Substitutions in a minibinder against Uu.00g134480.m01.CDS01

The target was Uu.00g134480.m01.CDS01 from Anthostomella pinea.

Target sequence: MATMVEQKVSRAEERLGFTFTVDKGPCVESLNTAGLTFYQGQRVRKNNVLAVHGDIQAAAYLSTLWIGKDGLTKGQWTEIRKLLANENLAQVGVAHGLEECVILNHGTTQVSGGMMATTVEALLGAVHLAGGSEALGRVMARLGLIHNLLT

Starting binder: QPFFFNVDDVVPDDDEDANRERVAAVLRRMSGGDDSHLDAFRALRRERGLPLRAAFVAYMELVAAQ

Predicted complex (target, then binder):
Amino acid sequence: MATMVEQKVSRAEERLGFTFTVDKGPCVESLNTAGLTFYQGQRVRKNNVLAVHGDIQAAAYLSTLWIGKDGLTKGQWTEIRKLLANENLAQVGVAHGLEECVILNHGTTQVSGGMMATTVEALLGAVHLAGGSEALGRVMARLGLIHNLLT
Amino acid sequence: QPFFFNVDDVVPDDDEDANRERVAAVLRRMSGGDDSHLDAFRALRRERGLPLRAAFVAYMELVAAQ
């Protein structure tokens, strides 16, 4: 019988359209806001560090697309960057049903907007660790995080 | 087979009998179906005189330190 955390990872993979086939560890970490989560006998840290990685790599991915486009302005880059603002990431996470995938501390009953945004960033970080910029780009596209100006 | 869990899903309340069964199931799964982890856990719990959840946390911290 699958543990609750195993079920949450499976749901997250379905919502992302990406399976962590080699190592589930990055996905477990990306969903983790709790102190007592274990993966393969090892304590899993909270997702805030992985979120830093995801934020950087998502921005880098969009920037790489942006510099390849003729006629795009710095003002249009500012609009593209808004896709990665915490408010949008939180809305994206909710729209894709990721609230129920978050591993919560005992006593926490809701996923805040901040927690949701961090979790989305951490998931992107996990996807990048597992499949590089190609996988990251596919997941970002599925989540609506590739601006129409870049397509 | 990857195996992962959260302690508060295993020991969520004060139903000692159900929680003991969940802890045993997790520990058996950690050891590939035998009782080696379960036996070590029970020995640690006896030695330290800890409630089930505290003993399980202590055991998992010991395992993680290996």
């Amino acid at each position: 019988m699958a543990t609750m955390v195993e079920q949450k990872v499976s749901r997250a993979e379905e919502r992302l359209g990406f399976t962590f086939t080699v190592d589930k560890g990055p996905c477990v970490e990306s969903l983790n806001t709790a102190g007592l989560t274990f993966y393969q006998g090892q304590r899993v840290r909270k997702n805030n560090v992985l979120a830093v990685h995801g934020d950087i790599q998502a921005a880098a991915y969009l920037s790489t697309l942006w510099i390849g486009k003729d006629g795009l302005t710095k003002g249009q880059w500012t609009e593209i960057r808004k896709l990665l603002a915490n408010e949008n990431l939180a809305q994206v996470g909710v729209a894709h049903g990721l609230e129920e995938c978050v591993i919560l501390n005992h006593g926490t009953t809701q996923v805040s907007g901040g927690m949701m945004a961090t979790t989305v960033e951490a998931l992107l970080g996990a996807v990048h660790l597992a499949g590089g910029s190609e996988a990251l780009g596919r997941v970002m596209a599925r989540l609506g995080l590739i601006h129409n100006l870049l397509t | 087979q990857p195996f992962f869990f959260n302690v508060d899903d295993v020991v969520p309340d004060d139903d000692e009998d159900a929680n003991r069964e969940r802890v045993a199931a997790v520990l058996r799964r950690m050891s590939g179906g035998d009782d080696s982890h379960l036996d070590a856990f029970r020995a640690l719990r006896r030695e330290r005189g800890l409630p089930l959840r505290a003993a399980f946390v202590a055991y998992m911290e010991l395992v993680a330190a290996q």

All structures and outcomes here were computed, and no affinity was measured.

Variant 1. For the p.Phe5Val/p.Arg29Tyr variant, the predicted strength of binding shrank sharply from that of the starting design. The binder's Phe5, in its first strand, had lain against target Thr3 and Phe38, while Arg29, in its first helix, had formed a salt bridge with target Glu6. A large ring and a positive charge were removed together, and no reliable pose remained to separate their effects.

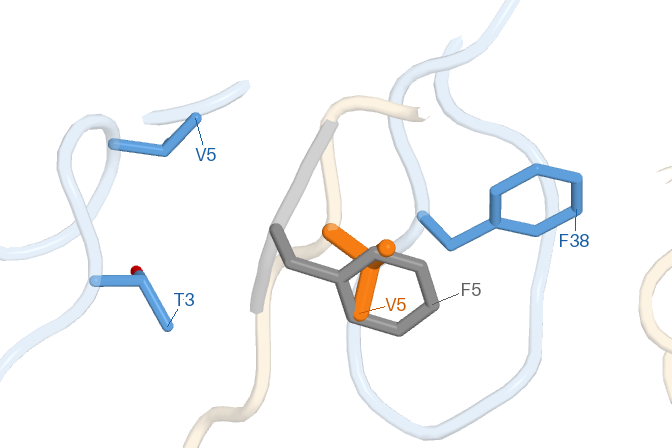
The p.Phe5Val substitution, overlaid on the earlier pose beside target Thr3, Val5 and Phe38, with the old side chain gray, the new one orange and target residues blue. Each close-up shows one of several predicted models, with close polar atoms joined by dashes; a bond that most other predictions lack is treated as absent in the text.

Variant 2. On this prediction, p.Phe3Leu/p.Met60Leu would leave binding about the same. In the binder's N-terminal loop, Leu3 kept the backbone-to-backbone hydrogen bond with target Gln40 but lost another bond to that residue. In the third helix, Leu60 met target Phe38 as methionine had, consistent with a conservative hydrophobic exchange. The starting design remained the current lead.

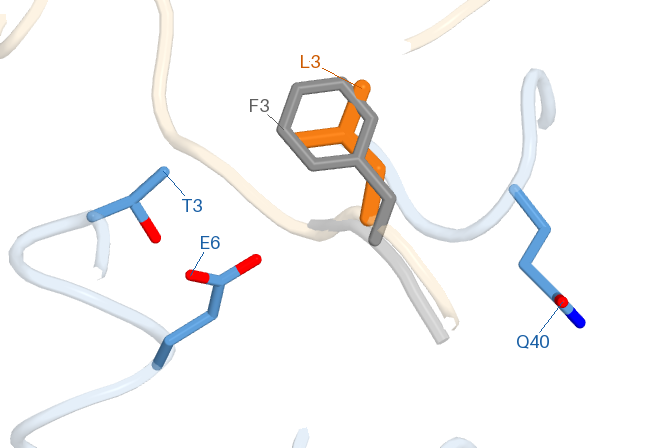
Binder p.Phe3Leu with target Thr3, Glu6 and Gln40.

Variant 3. The binder received p.Phe3Val/p.Asp9Glu, and the predicted outcome was an improvement in binding. Val3 preserved the backbone pairing with target Gln40. Loop residue Asp9 had only rested against target Met4, whereas Glu9 also reached Thr3 and hydrogen-bonded to the backbone of Met4 and Val5. The longer carboxylate plausibly suited the exposed amides at the start of that target helix, although neither substitution was tested alone. This became the current lead.

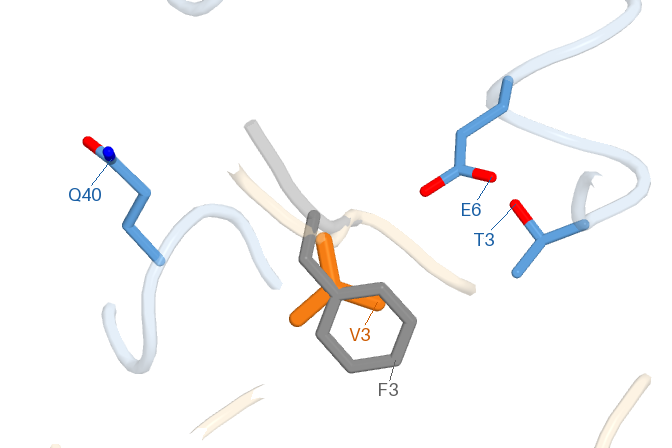
Binder p.Phe3Val with target Thr3, Glu6 and Gln40.

Variant 4. The binder was modified through p.Val3Leu/p.Arg53Gln, and its predicted affinity fell steeply. Leu3 retained the backbone bond to target Gln40, and third-helix residue 53 lost only a marginal contact with target Leu36. Elsewhere, binder Phe4 lost its hydrogen bond to target Glu6. Since Leu3 had been tolerated in variant 2, these small changes did not readily explain the result.

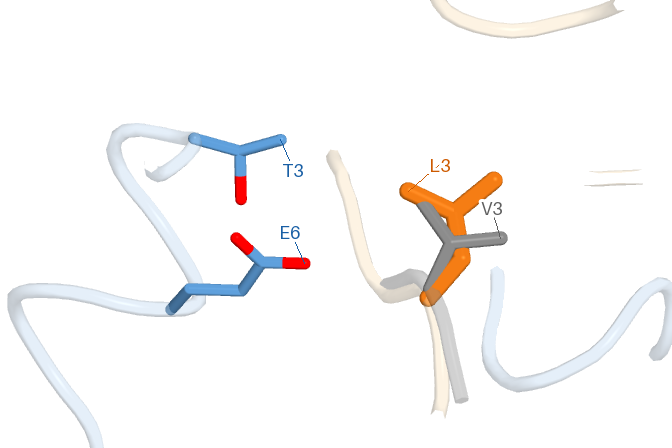
Binder p.Val3Leu with target Thr3 and Glu6.

Variant 5. For p.Pro2Arg/p.Met60Ser, the computed strength of binding dropped far below that of the current lead. Binder Pro2 had contacted target Tyr39 and Gln40, but arginine kept only Gln40. Ser60 still met target Phe38 but no longer reached Gly41. Losing proline's rigidity or methionine's nonpolar bulk could each have loosened the fit.

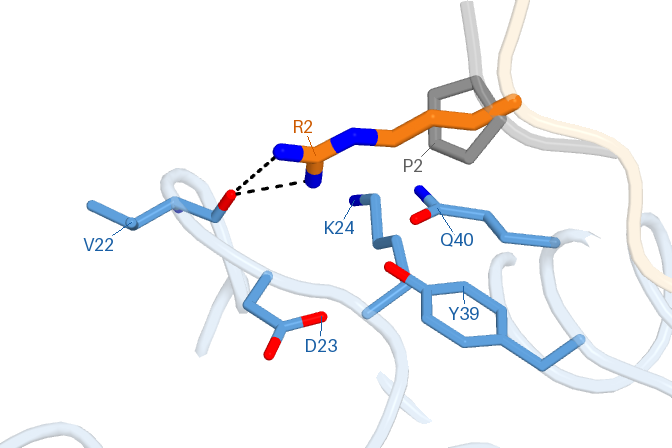
Binder p.Pro2Arg with target Lys24, Tyr39 and Gln40.

Variant 6. According to the model, p.Arg29Leu/p.Met30Gln would make binding much weaker. Uncharged Leu29 could not replace the salt bridge to target Glu6, and binder Phe4 also lost its backbone hydrogen bond to that glutamate. Gln30 merely grazed target Gln40 and Gly41, where methionine had made no stable contact. The missing charge pair was the likelier cause.

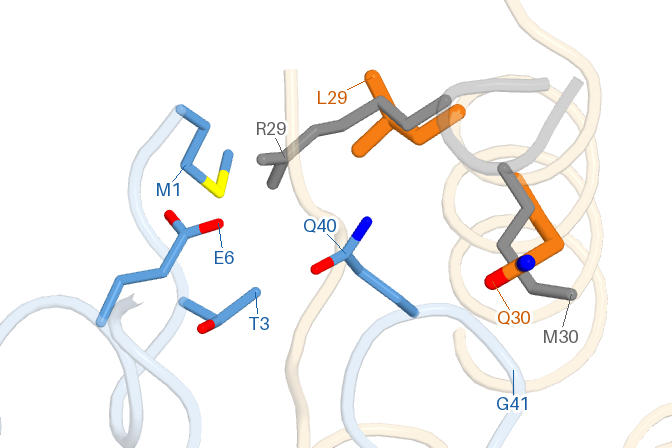
Binder p.Arg29Leu/p.Met30Gln with target Glu6, Gln40 and Gly41.

Variant 7. A single substitution, p.Phe4Lys, was made, and the predicted outcome was a large decline in binding. The binder's Phe4, in the first strand, had nestled among target Val5, Glu6, Val9, Lys24, Val28 and Tyr39. Lysine gave no dependable pose, probably because burying a charge in this largely hydrophobic pocket was costly.

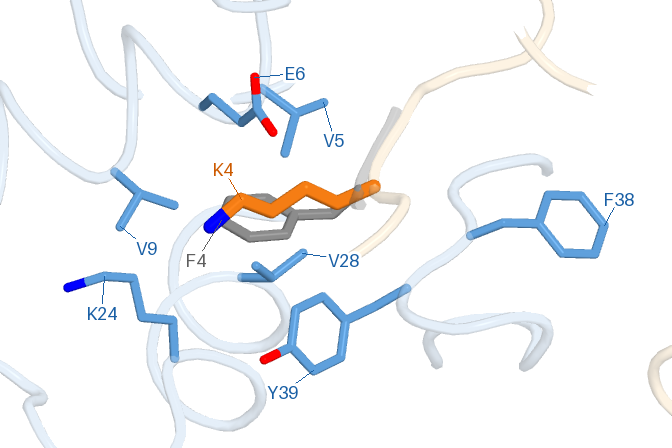
Binder p.Phe4Lys with target Val5, Val9, Lys24, Val28 and Tyr39.

Variant 8. With p.Val57Ile/p.Ala64Met in the binder's third helix, modelled affinity fell. Val57 had sat against target Leu36, which isoleucine hardly reached despite its extra carbon. Met64 leaned on target Arg43, where alanine had only brushed, but binder Val63 lost target Gly41. The added bulk may have shifted how the helix sat.

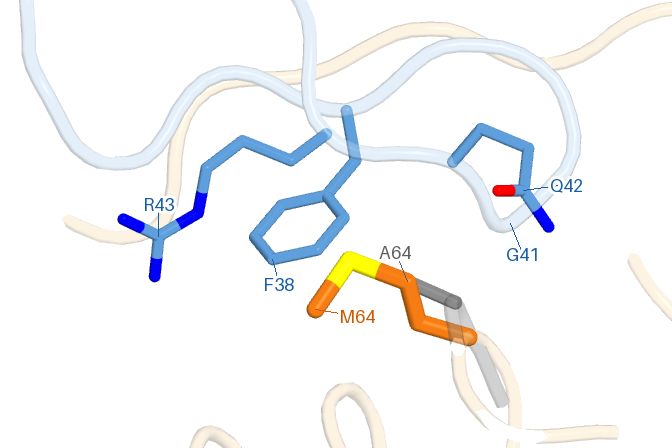
Binder p.Ala64Met with target Phe38, Gly41, Gln42 and Arg43.

Variant 9. For the p.Asp8Glu/p.Met60Trp variant, predicted binding strength shrank greatly. Binder loop residue 8 stayed against target His106 and added a hydrogen bond to its backbone, while Trp60 kept methionine's contacts with target Phe38 and Gly41. Binder Val63 lost Gly41, but new contacts appeared elsewhere. Crowding by the indole was possible, though the contacts did not account for the decline.

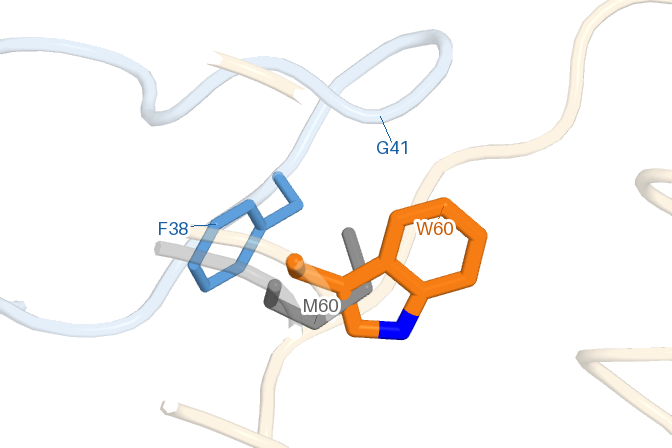
Binder p.Met60Trp with target Phe38 and Gly41.

Variant 10. On this prediction, p.Phe4Glu/p.Glu9Asn would weaken binding. Binder Glu4 stayed in the pocket but lost target Val9, Lys24 and the backbone bond to Glu6, and its charge lay close to the like charge of Glu6. The shorter Asn9 gave up the hydrogen bonds to the backbone of target Met4 and Val5. Either change could have contributed.

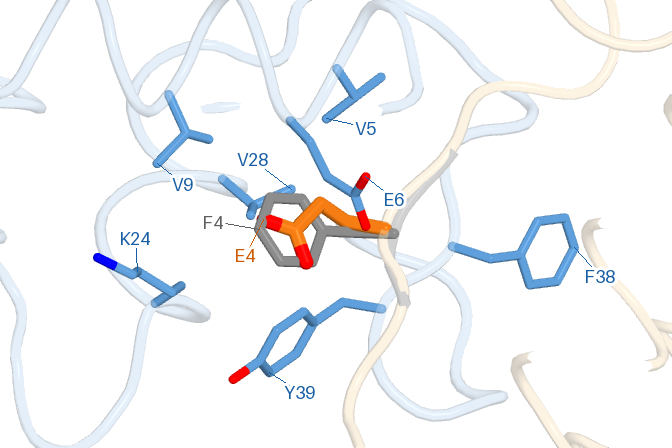
Binder p.Phe4Glu with target Val5, Glu6, Val28 and Tyr39.

Variant 11. The next substitution was p.Phe4Ile, and the computed outcome was stronger binding. Binder Ile4 no longer reached target Val9 or Lys24, but it fitted against Val5, Glu6, Val28 and Tyr39 and kept the backbone bonds to Thr3 and Glu6. The pocket thus seemed not to need an aromatic ring, and a nonpolar, beta-branched residue may have better supported the strand. This became the current lead.

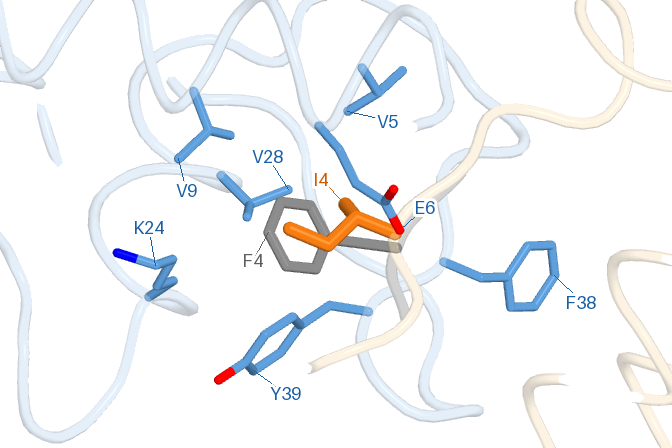
Binder p.Phe4Ile with target Val5, Glu6, Val9, Val28 and Tyr39.

Variant 12. The binder was altered through p.Phe5Tyr/p.Glu61Asp, and its expected affinity dropped sharply. Tyr5 held onto target Phe38 but lost Thr3. In the third helix, Asp61 preserved the salt bridge with target Arg43, yet binder Val57 lost target Leu36, and Met60 and Val63 lost Gly41. The added hydroxyl or the shorter acid may have displaced that helix.

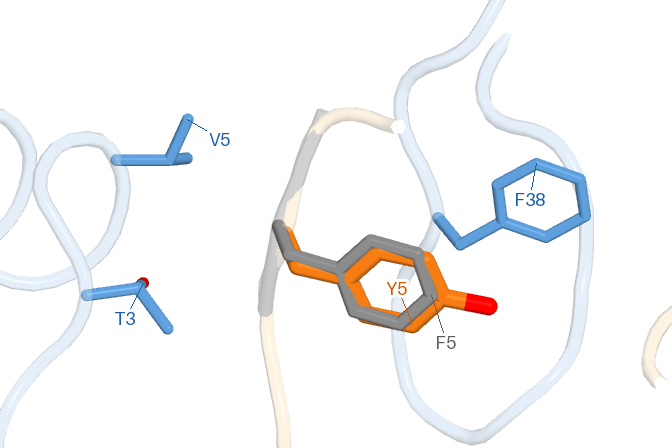
Binder p.Phe5Tyr with target Thr3, Val5 and Phe38.

Variant 13. For p.Glu21Arg/p.Met30Leu, both in the binder's first helix, the predicted strength of binding grew. Residue 21 made no lasting target contact in either form. Unlike methionine, Leu30 settled against target Gln40 and Gly41, and binder Val3 gained another hydrogen bond to Gln40. The less flexible leucine may have braced this target loop, though an indirect effect of Arg21 was not excluded. This became the current lead.

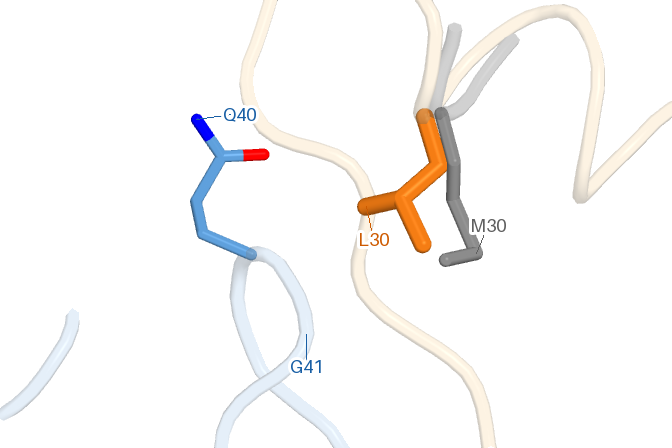
Binder p.Met30Leu with target Gln40 and Gly41.

Variant 14. By this calculation, p.Val57Phe/p.Glu61Ala would make binding far weaker. Binder Phe57 contacted target Leu36 as valine had, finding no new partner for its larger ring. Ala61 abolished the salt bridge with target Arg43. That loss was the more visible explanation, but the substitutions were not separated.

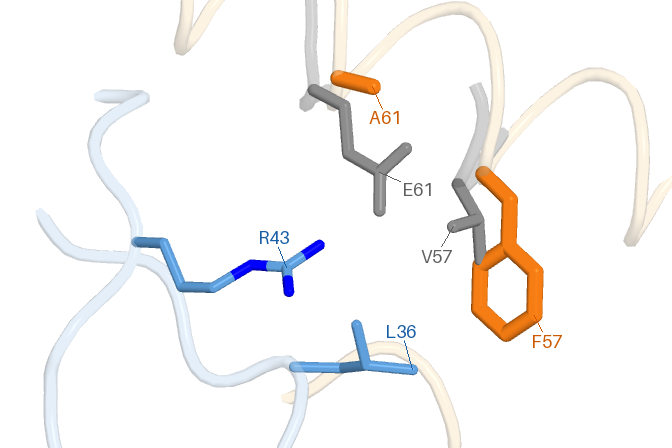
Binder p.Val57Phe/p.Glu61Ala with target Leu36 and Arg43.

Variant 15. One substitution was introduced, p.Leu30Ala, and the modelled result was a steep decline in binding. Alanine fell short of target Gln40 and Gly41. Binder Val3 also lost its hydrogen bonds to Gln40, and Pro2 left target Lys24. This suggested that leucine both covered the target loop and supported the binder's N-terminal segment against it.

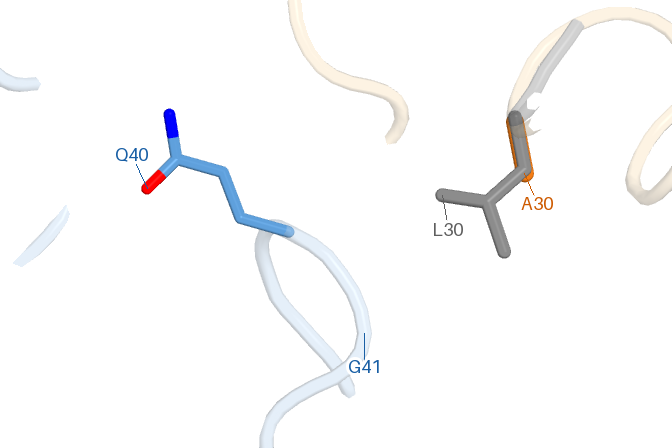
Binder p.Leu30Ala with target Gln40 and Gly41.

Variant 16. The binder was modified through p.Arg29Gln, and its predicted affinity fell substantially. Glutamine, polar but shorter and neutral, made no persistent target contact. The salt bridge to target Glu6 vanished along with binder Ile4's backbone bond to it, echoing variant 6. This isolated substitution indicated that polarity alone could not replace arginine's charge and reach.

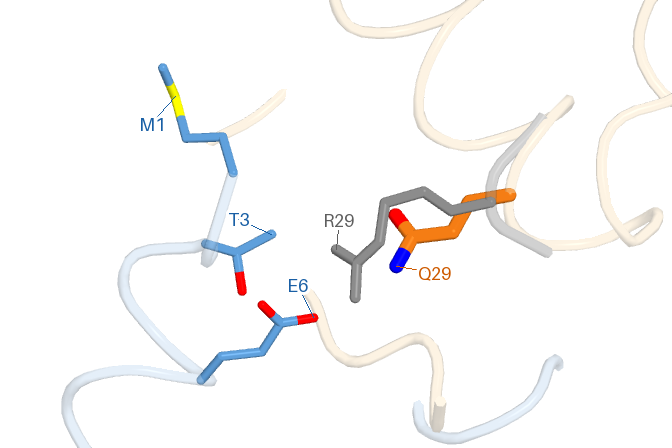
Binder p.Arg29Gln with target Met1, Thr3 and Glu6.

Variant 17. For the p.Ile4Val/p.Asn6Leu variant, computed binding strength shrank sharply. Binder Val4 kept isoleucine's pocket neighbours but lost the backbone bond to target Glu6. Strand residue Asn6 had hydrogen-bonded to target Thr37 and the backbone of Gly35 and Leu36, whereas leucine, lacking a side-chain amide, only lay against Leu36. Binder Glu9 also lost its bond to target Met4. The broken polar network probably mattered, although the smaller Val4 may have contributed.

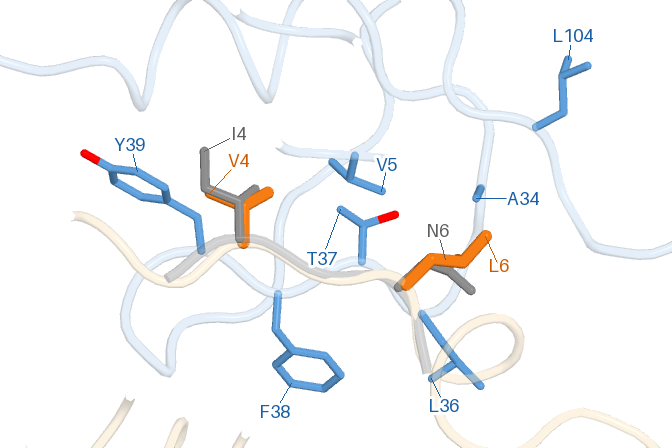
Binder p.Ile4Val/p.Asn6Leu with target Val5, Leu36, Thr37 and Tyr39.

The best design was variant 13, carrying p.Phe3Val/p.Phe4Ile/p.Asp9Glu/p.Glu21Arg/p.Met30Leu. It had a confidently modelled interface and was predicted to bind far better than the starting design.

Final binder: QPVIFNVDEVVPDDDEDANRRRVAAVLRRLSGGDDSHLDAFRALRRERGLPLRAAFVAYMELVAAQ

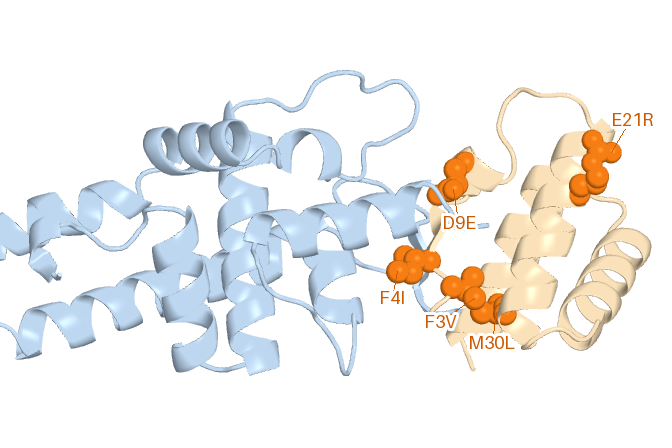
The final complex, with the target pale blue, the binder pale orange and side chains that differ from the start as orange spheres.

The predictions favored a binder whose Val3, Phe5 and Val7 paired through their backbones with target Gln40, Phe38 and Leu36. Along this segment, they favored isoleucine at binder position 4 for the hydrophobic pocket, phenylalanine at 5 against target Phe38, a hydrogen-bonding asparagine at 6, and glutamate at 9 reaching the target's first helix. From the binder's helices, they favored Arg29 opposite target Glu6, Leu30 against Gln40 and Gly41, Glu61 opposite Arg43, and moderately sized nonpolar residues at 57 and 60 against Leu36 and Phe38.

The clearest things to avoid, each shown by a single substitution, were lysine at binder position 4, loss of the charge at 29 and truncation to alanine at 30. Evidence from paired substitutions also weighed, less firmly, against an acid at 4, leucine at 6, extra bulk in the third helix, serine at 60, and shortening or removing the acid at 61.